# Editing a nanobody against an Entamoeba deoxynucleoside kinase domain-containing protein

The target is a deoxynucleoside kinase domain-containing protein from Entamoeba.

Target sequence: MVHHIFISGSVGVGKSTIMEKLVSLLSNEFRVYQMKEYIDIDINGRSRLKEAQEGIISKYTFHKYIIYWYKQQAKSSDFTSADIVLWERHPIEAHDIFCSGTEGISEMEKEDLNNEIINFCKEYSIPLAHKGYCEVKMLDTANQAVNTLVETIYTDVISKIKMDEHQFNFTFFLYCSDIEVQYKRITVRGRNSEIQFYMNRENLYCINKIYFDYFIEVMN

Starting nanobody, numbered sequentially rather than by an antibody scheme: QLQLVESGGGLVQPGGSLRLSCEASGFRFRRSLMAWYRQAPGKQRELVAFIAADDDTEYADSVKGRFTISRDNAKNTVYLQMNSLRPEDTAIYYCAKIDAALWDVLEYYWGKGTPVTVSS

Every structure and outcome here comes from a computational prediction, with no measurement of binding behind it.

Trial 1. The binder's L33, in CDR1, rests against target C206 and I210. What does an aromatic ring do here, with L33F? Prediction: binding is about unchanged, and the starting design remains the baseline. F33 keeps target I210 and trades C206 for K209, while binder Y37 loses its hydrogen bond and packing with target E202. The ring seems to fit without a net gain.

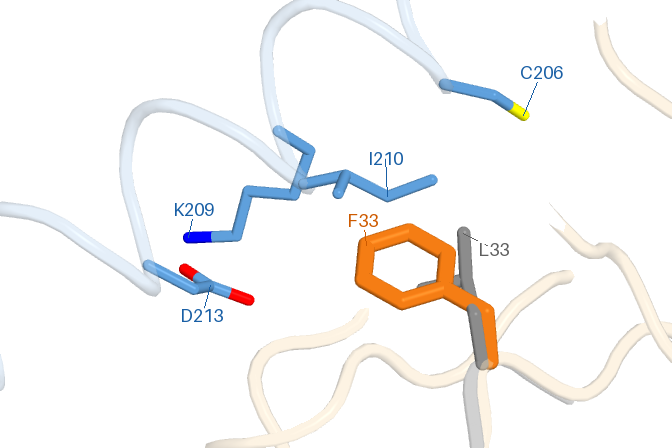
L33F beside target C206, K209, I210 and D213, with the old side chain gray, the new one orange and target residues blue. These views use one predicted model apiece and draw its polar contacts as dashes; the text goes by what most predictions agree on, which may be fewer bonds.

Trial 2. In CDR3, binder L106 lies against target F197, N203 and I207. What if it grows while binder L33 shrinks, with L33V+L106F? Prediction: binding is far weaker. The binder cannot be placed reliably, so there are no new contacts to explain the loss or assign it to either edit.

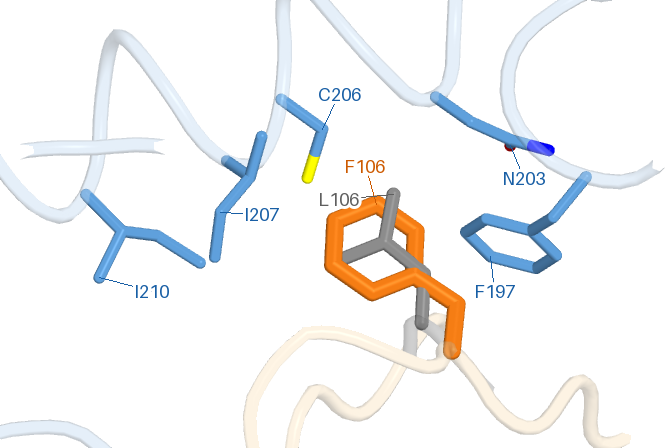
L106F among target F197, N203, C206, I207 and I210.

Trial 3. Binder A101 touches target K59 and T102 and shares a backbone hydrogen bond with H63. How do polar side chains fare here and at binder L106, with A101T+L106N? Prediction: affinity is lower, and the binding geometry is uncertain. Asparagine may be a poor partner for the hydrophobic target F197 and I207, though the threonine could also contribute.

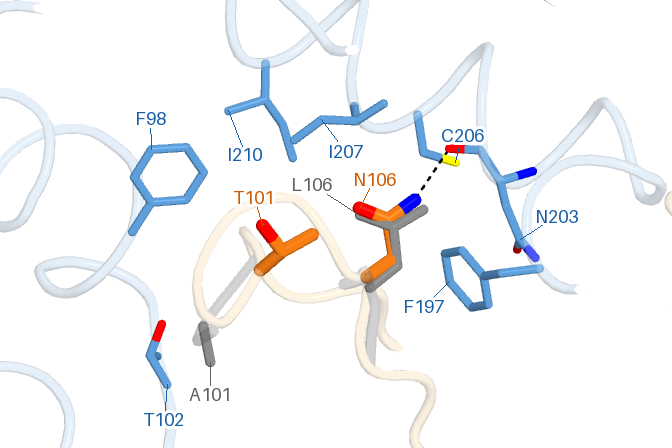
A101T+L106N with target F98, T102, F197, N203 and I207.

Trial 4. Binder K97 donates a hydrogen bond to the backbone of target G101. What happens with a shorter polar side chain, K97T? Prediction: the effect is negative. No dependable complex emerges, but a reasonable inference is that threonine cannot reach the backbone as lysine does.

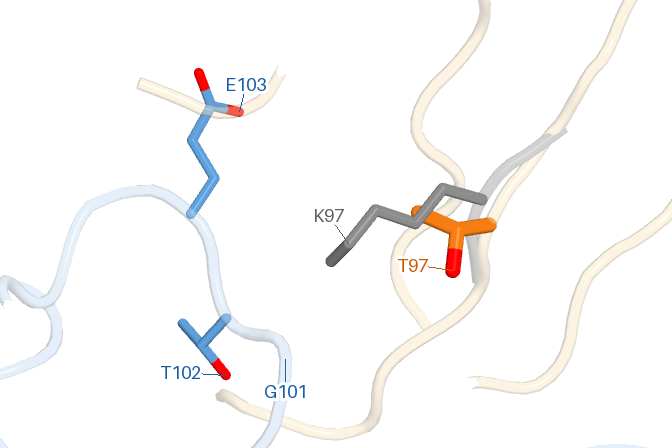
K97T near target G101, T102 and E103.

Trial 5. Binder A100 sets its methyl group against target F98 and I210. What follows from K97R+A100W, which puts a large ring there and keeps a positive charge near target G101? Prediction: the pair is far inferior by the score, and its position on the target is unresolved. Tryptophan may overfill the space, but its effect cannot be separated from the arginine's.

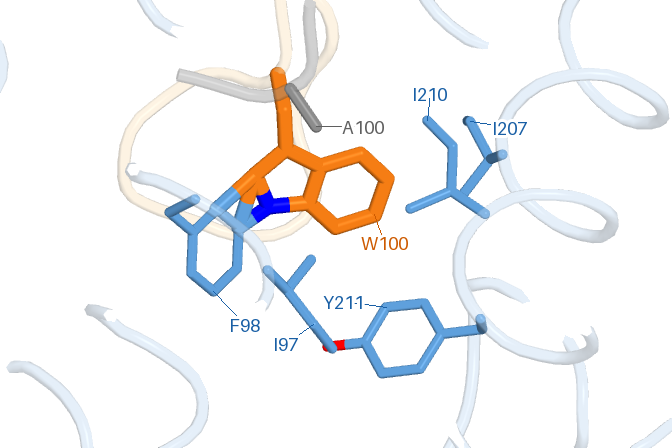
A100W among target I97, F98, I207, I210 and Y211.

Trial 6. In CDR2, binder D56 lies against target K209 and forms a salt bridge with it. How does a neutral aromatic compare, with D56Y? Prediction: binding is weaker. The new contacts are uncertain, but tyrosine cannot supply the negative charge, so the missing salt bridge is a likely cause.

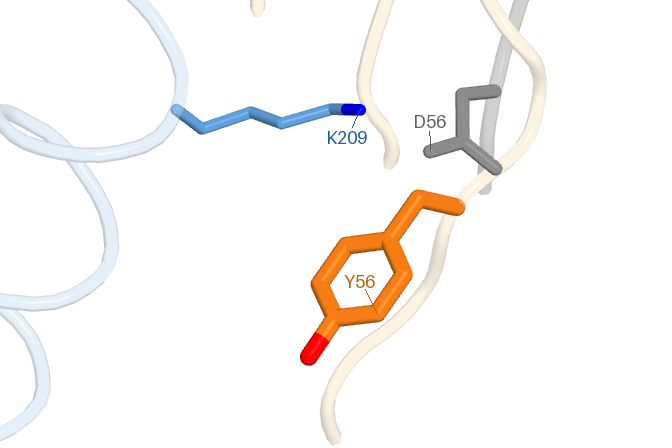
D56Y next to target K209.

Trial 7. Binder A53 only grazes target D213, and binder A100 meets target F98 and I210. What comes of enlarging both, with A53R+A100I? Prediction: binding is stronger, and the pair enters the baseline. R53 forms a salt bridge with target E217, while I100 keeps the alanine's partners and adds target I97, I207 and Y211. Nearby CDR3 residues gain packing, although binder L2 and Y37 lose their contacts. Both charge pairing and a better-filled hydrophobic pocket plausibly help, in unknown proportions.

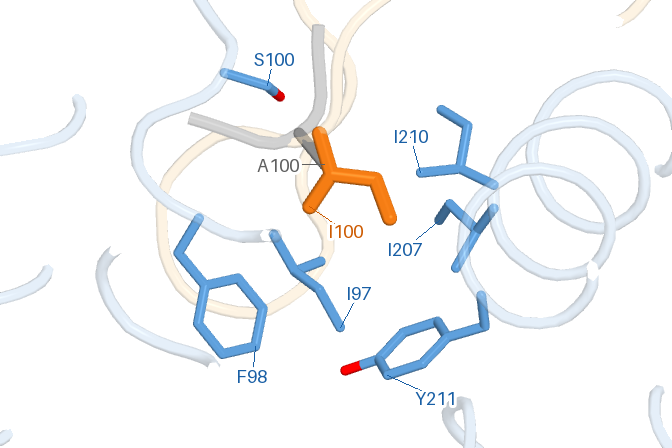
A100I among target I97, F98, I207, I210 and Y211.

Trial 8. Binder L102 nestles against target L49, A52, K59, F62 and H63. Binder D104 has a salt bridge to target R89, a hydrogen bond and packing with Y211, and a backbone hydrogen bond with Y198. What should we expect of L102W+D104T? Prediction: affinity is lower. The binder shifts, with W102 keeping most of the leucine's neighbors and T104 touching only target V11. Binder I100 and W103 also lose some packing. Losing the aspartate's polar network is a likely cost, though the bulkier W102 may share responsibility.

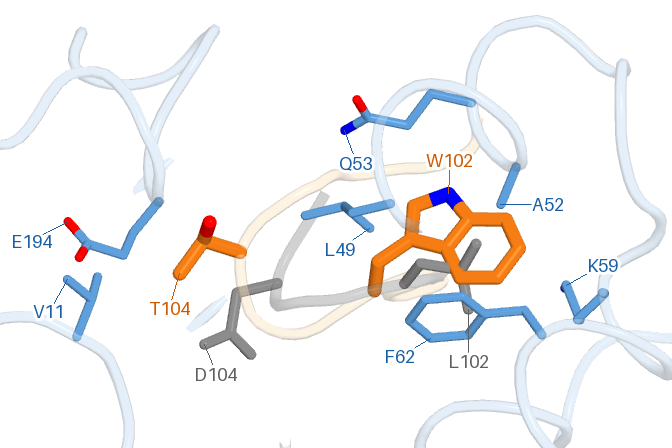
L102W+D104T with target V11, L49, A52, Q53, K59 and F62.

Trial 9. Binder R31 makes a salt bridge with target E217, while binder A101 now only brushes target K59 and F98. How does R31K+A101R fare? Prediction: the effect is strongly negative, and no reliable arrangement is found. A long, positive side chain near target K59 could bring crowding or repulsion, and the shorter K31 might pair less well with the glutamate.

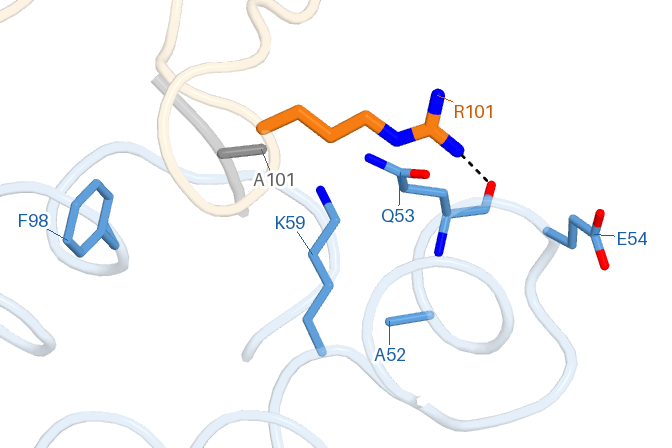
A101R near target A52, Q53, E54, K59 and F98.

Trial 10. Binder V105 makes only glancing contact with target Q53, F197 and Y198. What does one more carbon do, with V105L? Prediction: affinity is higher, and the edit joins the baseline. L105 settles against target E194 and F197. Binder K97 regains its hydrogen bond to target G101, and binder I100 adds a backbone hydrogen bond with target T102, while binder D104 and L106 give up a little packing. This edit stands alone and earns the credit, probably because leucine reaches a surface that valine only skims.

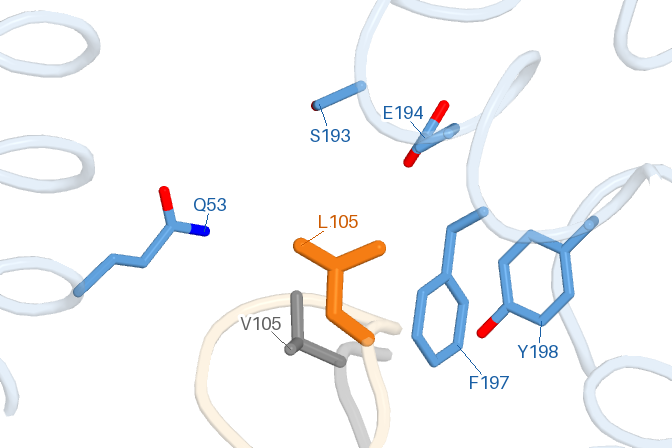
V105L beside target Q53, S193, E194, F197 and Y198.

Trial 11. Binder G26 hardly reaches target E103, whereas binder F50 leans on target Y205 and C206. What is the result of G26N+F50S? Prediction: affinity is essentially the same, and the baseline stays. N26 has no consistent partner, and S50 just grazes target Y205. Binder L47 gains a backbone hydrogen bond with target E202, and binder R53 gains packing against target E217, which may offset the missing ring.

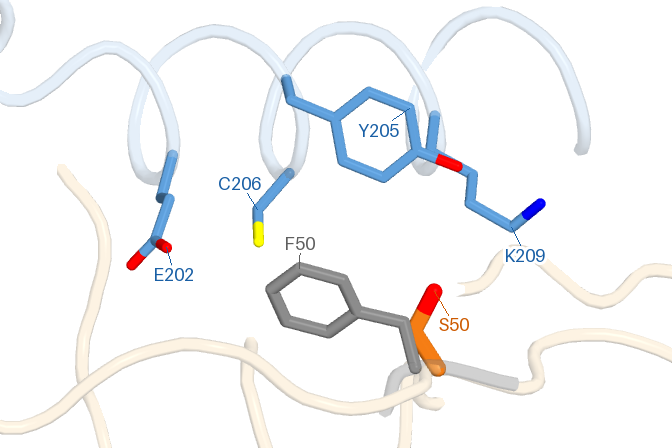
F50S near target E202, Y205, C206 and K209.

Trial 12. Binder D56 pairs with target K209, and binder I100 occupies the pocket lined by target I97, F98, I207, I210 and Y211. Where does D56I+I100H take us? Prediction: binding is much weaker, with no trustworthy placement of the binder. Isoleucine removes the same charge that D56Y does, and histidine brings a polar ring to a hydrophobic pocket, so both may be costly.

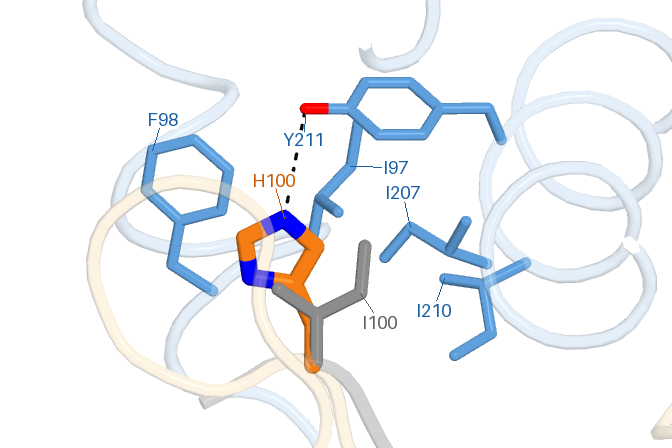
I100H among target I97, F98, I207, I210 and Y211.

Trial 13. Binder A52 touches target K209, and binder Y109 rests on target E103 while hydrogen bonding to its backbone. What does A52V+Y109W do? Prediction: the design is inferior by the score. V52 meets target D213 instead, and W109 keeps the packing without the hydrogen bond. That lost bond may matter, but contacts change in both directions elsewhere, including a new salt bridge from binder R53 to target D213, so the cause is unclear.

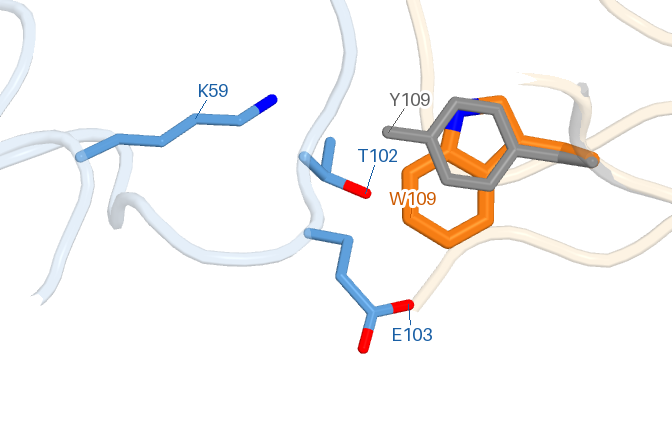
Y109W beside target K59, T102 and E103.

Trial 14. Binder A52 still sits by target K209, and binder L106 by target F197, N203 and I207. How about A52R+L106Y? Prediction: affinity is far lower, and the complex is too uncertain to read. Arginine may be repelled by the target lysine, and tyrosine may fit the leucine's space poorly, as phenylalanine might in trial 2.

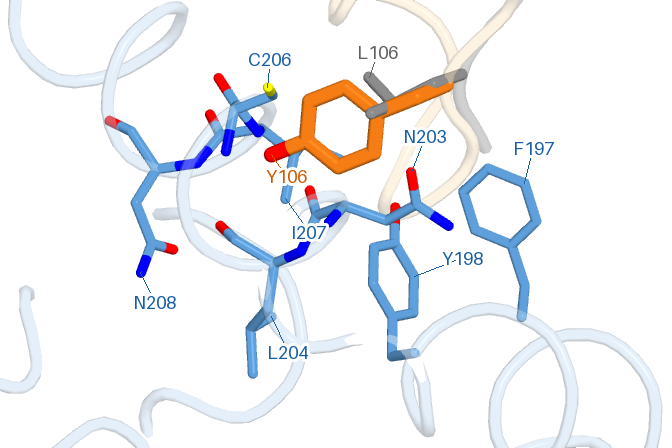
L106Y, laid onto the baseline's pose, with target F197, Y198, N203 and I207.

Trial 15. Binder W103 spreads across target E37, I39, L49, F62 and I66 and shares a backbone hydrogen bond with R191. What happens when its side chain goes and the alanine by target K209 grows, with A52L+W103G? Prediction: the effect is positive, and this becomes the baseline. L52 contacts both target K209 and D213, while G103 makes only faint contacts. Binder R31 and R53 gain salt bridges to target D213, and binder L102 gains a backbone hydrogen bond with target Q53 but leaves L49. Leucine's reach may help, or glycine may let CDR3 relax; the pair does not tell us which.

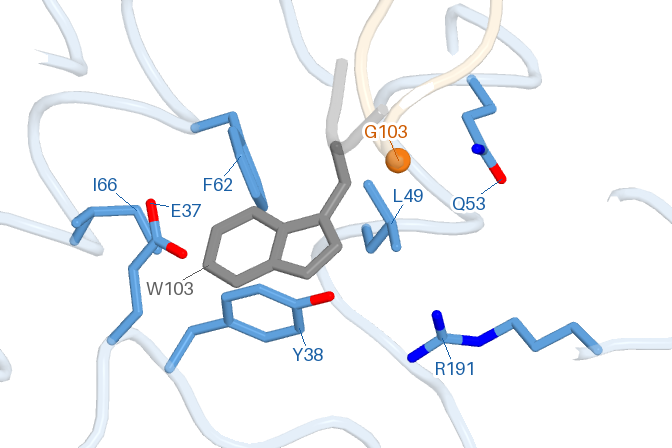
W103G with target E37, L49, Q53, F62, I66 and R191.

The best design overall carries A52L+A53R+A100I+W103G+V105L. Its predicted binding is far stronger than the starting design's, and its interface is modelled with confidence.

Final sequence: QLQLVESGGGLVQPGGSLRLSCEASGFRFRRSLMAWYRQAPGKQRELVAFILRDDDTEYADSVKGRFTISRDNAKNTVYLQMNSLRPEDTAIYYCAKIDIALGDLLEYYWGKGTPVTVSS

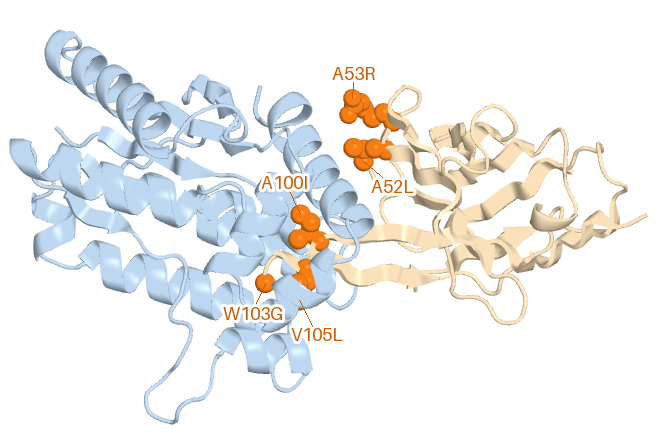
The final complex, with the target pale blue, the binder pale orange and side chains that differ from the start as orange spheres.

What, then, does this target want from a binder? In CDR3, the predictions favor medium-sized aliphatic side chains: isoleucine at 100 in the pocket around target F98 and I210, leucine at 105 against target E194 and F197, and leucine at 106 beside target F197 and I207. Of these, only L105 is supported by a single edit. Around them, the favored designs keep polar anchors, with binder K97 reaching the backbone of target G101 and binder D104 engaging target R89 and Y211.

In CDR1 and CDR2, the predictions favor complementary charges along the target helix: binder D56 for target K209, and binder R31 and R53 for target D213 and E217, with binder L52 packed alongside. Large rings at binder positions 50 and 103 appear dispensable, at least with the edits that accompany their removal.

The predictions argue most directly against swapping binder K97 for a short side chain or removing the charge of D56. On the less certain evidence of paired edits, they also discourage tryptophan or histidine at binder position 100, aromatic or polar replacements at 106, threonine or arginine at 101, and giving up the aspartate at 104.